# Changing a nanobody against a *Linum tenue* S-protein homolog

Our target was an S-protein homolog from *Linum tenue*, possibly just one domain of the protein.

Target sequence: MGKQTTTTTTTIGSSPAAVEKVVEDGPPKPTRVTITNGLTSQLTVHCKSKDDDLGTKVLPNNASFSWHFTPSVFWNTLFFCSFDWEGNTGGLKRFDIYVEKRDLLRCLDCNWLINQSGPCLYNKEAKAYDKCYSFRS

The binder was a nanobody of 115 residues, numbered sequentially along its chain.

Starting sequence: QVQLQESGGGLVQAGGSLRLSCAASGSISSDYVLTWYRQAPGKQREWVATMQVGEPPTYASSVEGRFTLSRDNAKNTVYLQMNSLKPEDTAVYYCNLFQDFGRYWGQGTQVTVSS

Predicted starting complex, target first:
Amino acid sequence: MGKQTTTTTTTIGSSPAAVEKVVEDGPPKPTRVTITNGLTSQLTVHCKSKDDDLGTKVLPNNASFSWHFTPSVFWNTLFFCSFDWEGNTGGLKRFDIYVEKRDLLRCLDCNWLINQSGPCLYNKEAKAYDKCYSFRS
Amino acid sequence: QVQLQESGGGLVQAGGSLRLSCAASGSISSDYVLTWYRQAPGKQREWVATMQVGEPPTYASSVEGRFTLSRDNAKNTVYLQMNSLKPEDTAVYYCNLFQDFGRYWGQGTQVTVSS
Repeated sequence: MGKQTTTTTTTIGSSPAAVEKVVEDGPPKPTRVTITNGLTSQLTVHCKSKDDDLGTKVLPNNASFSWHFTPSVFWNTLFFCSFDWEGNTGGLKRFDIYVEKRDLLRCLDCNWLINQSGPCLYNKEAKAYDKCYSFRS
Repeated sequence: QVQLQESGGGLVQAGGSLRLSCAASGSISSDYVLTWYRQAPGKQREWVATMQVGEPPTYASSVEGRFTLSRDNAKNTVYLQMNSLKPEDTAVYYCNLFQDFGRYWGQGTQVTVSS
């Protein structure tokens, strides 16, 4: 039986979902990132961090892919993605989908909609994907 | 570095069949997406079919039931079996590989379906 890094975090060599400092409010909740395909065509997306490769996903229109993690105690968690779709010109599109310094205090559920012009983050107060960014090439 | 080579195109009468191949060389990931596109003269390139490891293949509605993807992992080759060909299937067919934050294209192979 192989060691499962996520399940072995509780044996004292296995911490809860994160290597968390003792916090009187309880441990930080896991962060969830969701990518939804807002294109009319399928979206091919590959996301990874330094430690985790999430694999390539092919998302039909309106389909989603999500994962969860606990942000790093070193405040440096980064997930970056590349994107491609039918009709995409100018090479692969790239975006840092989770940047801890940017995102830690603004979403625990970070819901992104991917459009041709770029990713947009869901704003719960506006009930809309109104925080939009440009892709990098 | 990955290189793709399409083959198997040619001239065929309507109702006939062809099998296209996309052979990949170089460092091939176990987690890739290979997509067939086609482009007829004067038209935009259009999606035909997609193969992802671990998932059923998907097809454009205009070809579903007539075209079938398969692969031979020993040869790093994906095949597009095209049956019941129609004149509107006439195009240059391209394979595209997405892996490891890279996008790779073949040079294309011509398919011509005469009526």

The site spanned target strands bearing T44, H46, V58, S82 and D84, and loops bearing Q42, T56, E86 and L92. Every structure here was computed, and every verdict on binding came from a prediction, not a measurement. Each trial made one change to the parent sequence, meaning the best design up to that point.

## Trial 1: R103N

We began in the binder's CDR3, where R103 lay against target D84 and G91 and formed a salt bridge with D84. With asparagine there, the design came out behind in the prediction, and the parent sequence stayed. No reliable binding arrangement emerged. A short, neutral amide cannot form a salt bridge, which was probably the cost.

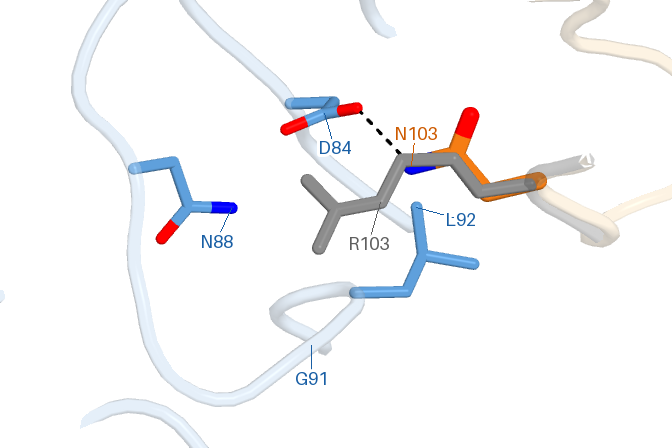
R103N near target D84, N88, G91 and L92, with the old side chain gray, the new one orange and target residues blue. The close-ups each come from a single predicted structure, whose polar contacts are dashed; the description keeps to bonds found in a majority of the models.

## Trial 2: Q52R

In CDR2, binder Q52 hydrogen-bonded to the backbone of target T56 and rested on V58. The calculation disfavored arginine, and the change was dropped. The complex could not be modelled with confidence, but a longer, charged side chain may have fitted that backbone contact poorly.

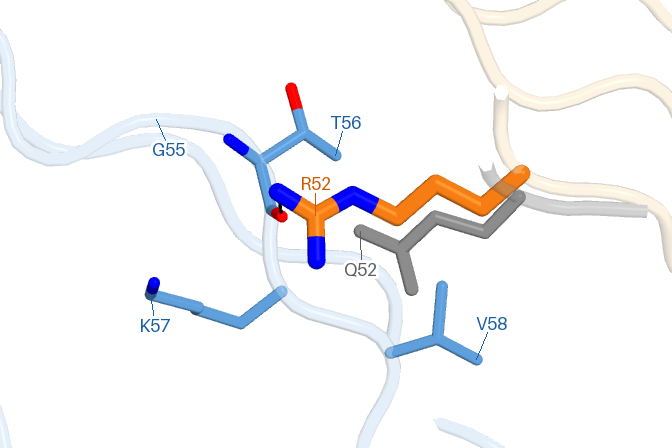
Q52R beside target G55, T56, K57 and V58.

## Trial 3: D31N

Binder D31, in CDR1, touched target G55 and hydrogen-bonded to T56, including its backbone. It also sat near target D53, another negative charge. The asparagine variant was expected to be a weaker binder and was set aside. Its placement was uncertain. Perhaps the carboxylate's hydrogen bonds were worth more than any relief from repulsion.

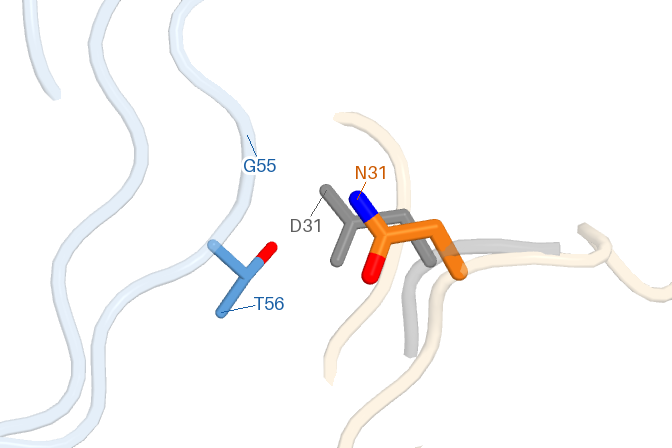
D31N with target G55 and T56.

## Trial 4: T50N

Back in CDR2, binder T50 made a hydrogen bond to target Q42. Asparagine came out behind in the prediction, so threonine stayed. The model settled on no dependable complex. Asparagine can also form hydrogen bonds, but its reach and geometry may not have suited this partner.

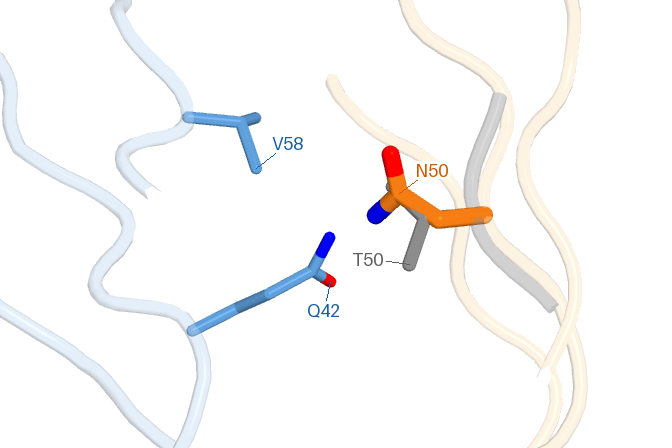
T50N near target Q42 and V58.

## Trial 5: Q52L

Next, leucine replaced binder Q52, the residue bonded to the target's T56 backbone and lying against V58. This design was disfavored by the calculation and discarded, with its structure left in doubt. Leucine offers nonpolar surface but no side-chain hydrogen bond. Taken with arginine, this suggested that both glutamine's size and its polarity mattered.

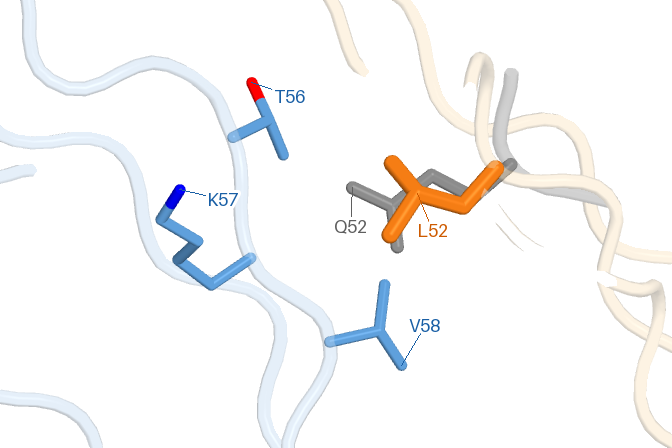
Q52L alongside target T56, K57 and V58.

## Trial 6: T50A

Alanine took the place of binder T50, the hydrogen-bond partner of target Q42. A weaker binder was expected, and the parent sequence stood. There was no trustworthy arrangement to inspect, but both substitutions here removed the hydroxyl, making that group a plausible requirement.

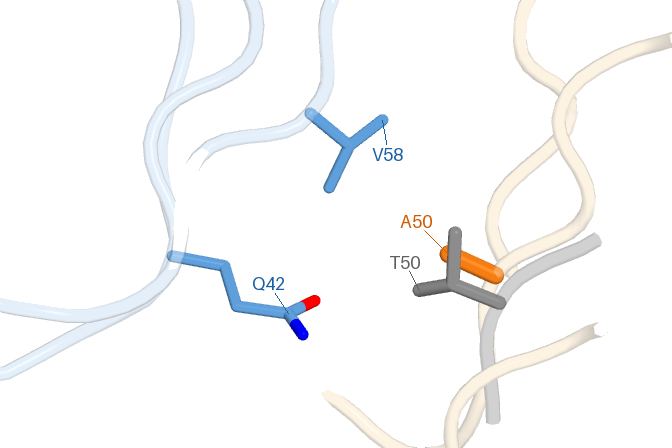
T50A with target Q42 and V58.

## Trial 7: D31Q

This trial put glutamine in place of binder D31, which touched target G55 and bonded to T56 near D53. The prediction placed it behind the parent sequence, and it went no further. Its contacts could not be established. Like asparagine, glutamine lacks the charge that may have strengthened those bonds.

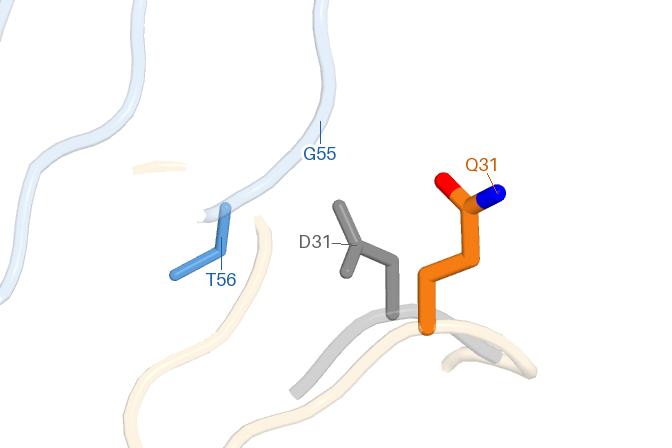
D31Q next to target G55 and T56.

## Trial 8: T58S

The binder's T58, in CDR2, only grazed target Q42. Serine was disfavored by the calculation and was not kept. The modelled complex was unreliable, and so faint an original contact did not explain why losing a methyl group mattered.

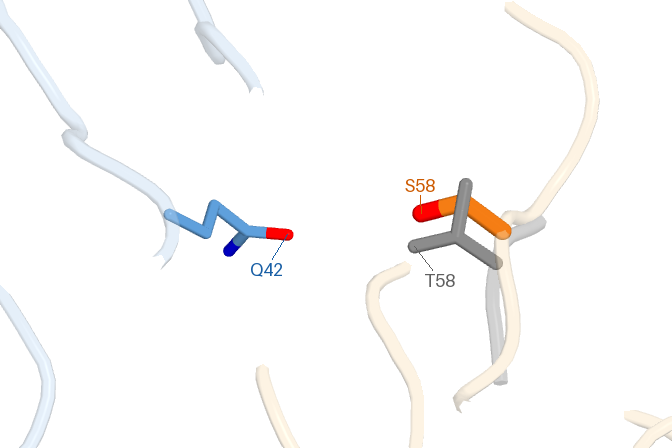
Binder T58S near target Q42.

## Trial 9: T35K

In CDR1, binder T35 likewise had only marginal contact with target Q42. The lysine variant was expected to be a stronger binder, and it became the parent sequence. K35 hydrogen-bonded to target T44. Its long side chain apparently reached a polar partner that threonine could not.

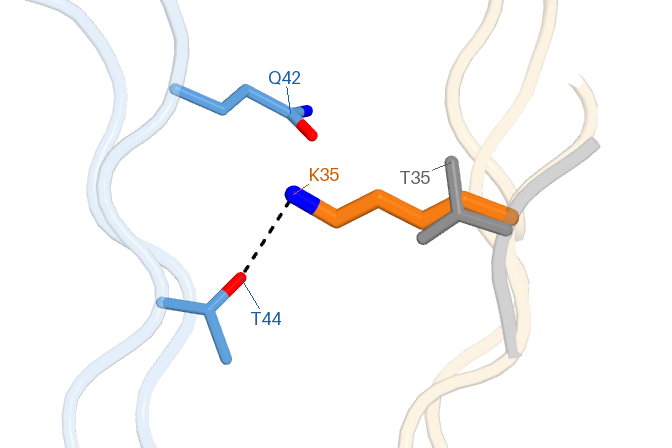
T35K with target Q42 and T44.

## Trial 10: D100G

Binder D100, in CDR3, just brushed target H46. With glycine, the design fell behind in the prediction, so aspartate remained. No convincing complex was obtained. The contacts offered little explanation, although glycine might have made the loop too flexible.

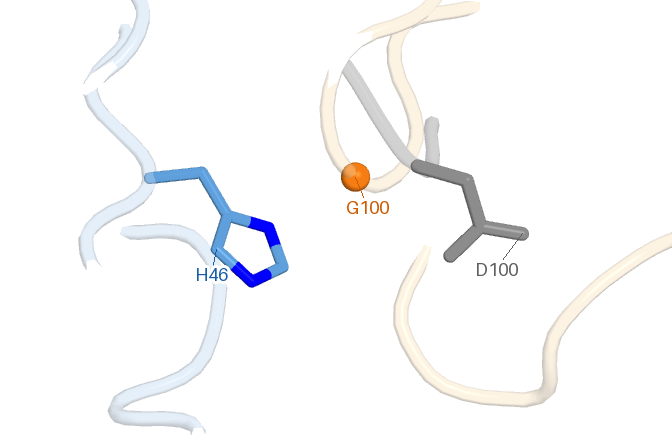
D100G beside target H46.

## Trial 11: D31S

Serine was then tried at binder D31, which still hydrogen-bonded to target T56 and its backbone. This variant was expected to be a much weaker binder and was rejected. Its position on the target was unresolved. Every neutral replacement had now fallen behind, pointing to the carboxylate, and serine's short reach may have added to the loss.

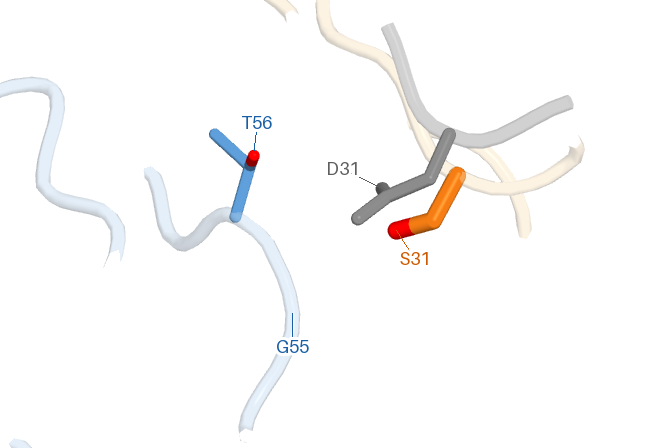
D31S near target G55 and T56.

## Trial 12: F98I

In CDR3, binder F98 spread across target T44, H46, T56, S82, D84 and L92. Isoleucine came out far ahead in the prediction and joined K35 in the parent sequence. Yet I98 rested only on target T44 and D84, so added contact was not the explanation. A smaller, branched side chain may have eased crowding on this largely polar surface.

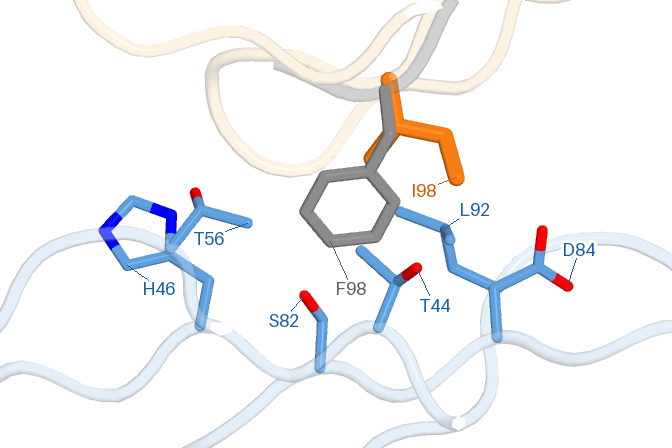
F98I among target T44, H46, T56, S82, D84 and L92.

## Trial 13: R103K

By now, binder R103 lay against target D84, G91 and L92, still with its salt bridge to D84. The calculation favored lysine, and the change was carried forward. K103 kept those contacts and added hydrogen bonds to the backbone of target N88 and G90. Elsewhere, binder K35 gained a salt bridge with target D84, and binder I98 reached target L92. Read alongside asparagine, this suggested that positive charge mattered and that lysine's compact tip fitted the loop better.

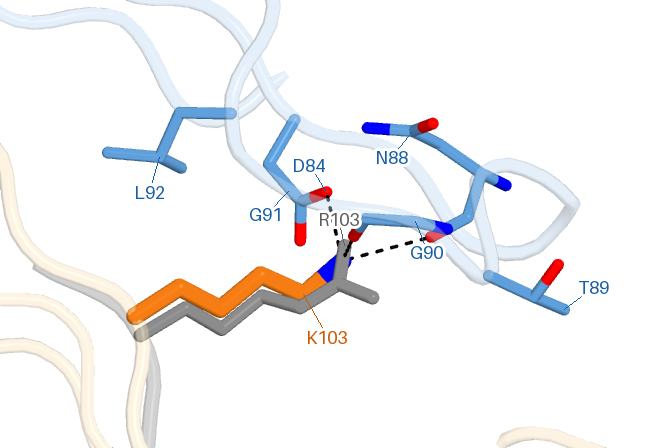
R103K with target D84, N88, T89, G90, G91 and L92.

## Trial 14: F101W

Binder F101, in CDR3, lay against target H46, K48, F80, C81 and S82, while its backbone hydrogen-bonded to R94. Tryptophan was expected to make a weaker binder, so phenylalanine stayed. W101 retained those contacts and also leaned on target R94, but binder D31 lost its packing against target T56. The larger ring may have shifted the nanobody at the expense of that contact.

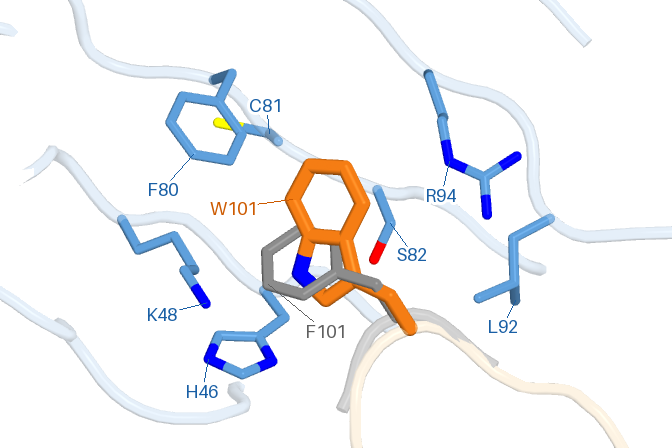
F101W among target H46, K48, F80, C81, S82, L92 and R94.

## Trial 15: G102I

The neighboring binder residue, G102, scarcely met target L92. Isoleucine came out about level in the prediction and was not adopted. It too only skimmed L92, while binder F101 lost contact with target C81. The added bulk seemed to find little to rest against.

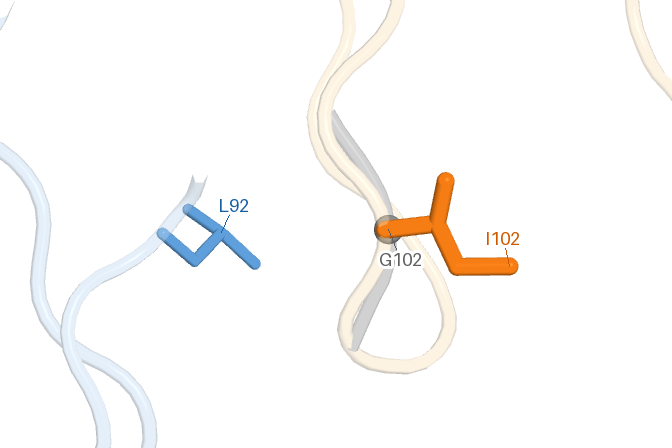
G102I near target L92.

## Trial 16: D100N

Asparagine replaced binder D100, with its faint contact to target H46. The calculation showed no clear preference, and the parent sequence was retained. N100 made no persistent contact with the target. The charge therefore seemed dispensable, consistent with glycine having affected the loop itself.

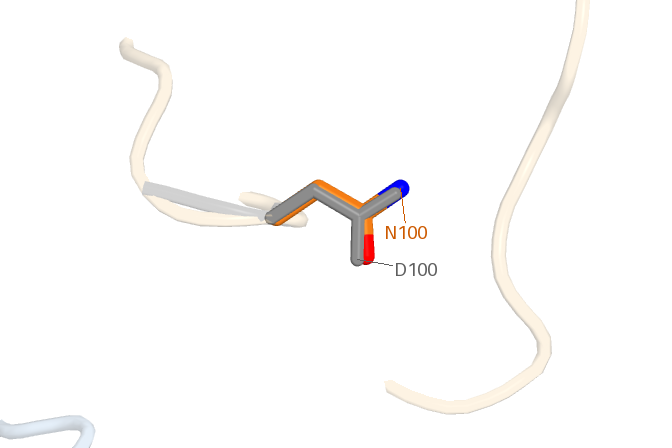
D100N, with no target residue close enough to be drawn.

## What the predictions favored for this target

The best design carried T35K, F98I and R103K. It came out far ahead of the start in the prediction, with a confidently modelled interface.

Final sequence: QVQLQESGGGLVQAGGSLRLSCAASGSISSDYVLKWYRQAPGKQREWVATMQVGEPPTYASSVEGRFTLSRDNAKNTVYLQMNSLKPEDTAVYYCNLIQDFGKYWGQGTQVTVSS

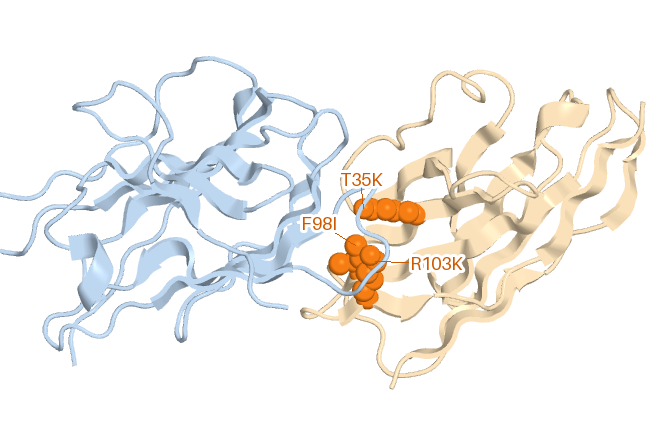
The whole final complex, with the target pale blue, the binder pale orange and side chains that differ from the start as orange spheres.

The predictions favored lysines at binder positions 35 and 103, both pairing with target D84, with K35 also bonding to T44 and K103 to the loop backbone at N88 and G90. They preferred compact, nonpolar isoleucine at binder position 98, and phenylalanine over tryptophan at 101, against the target patch around H46 and F80.

They also favored keeping the binder's polar contacts: the D31 carboxylate and Q52 amide facing target T56, and threonines at 50 and 58 facing target Q42. Binder V33, Y37 and W47 contributed contacts too, but were never varied.

The changes to avoid, by these calculations, were neutral residues at binder position 31, a short uncharged one at 103, glycine at 100 and bulkier rings at 98 or 101. Well-placed polar groups and side chains of the right size appeared to matter more than touching as much of the target as possible.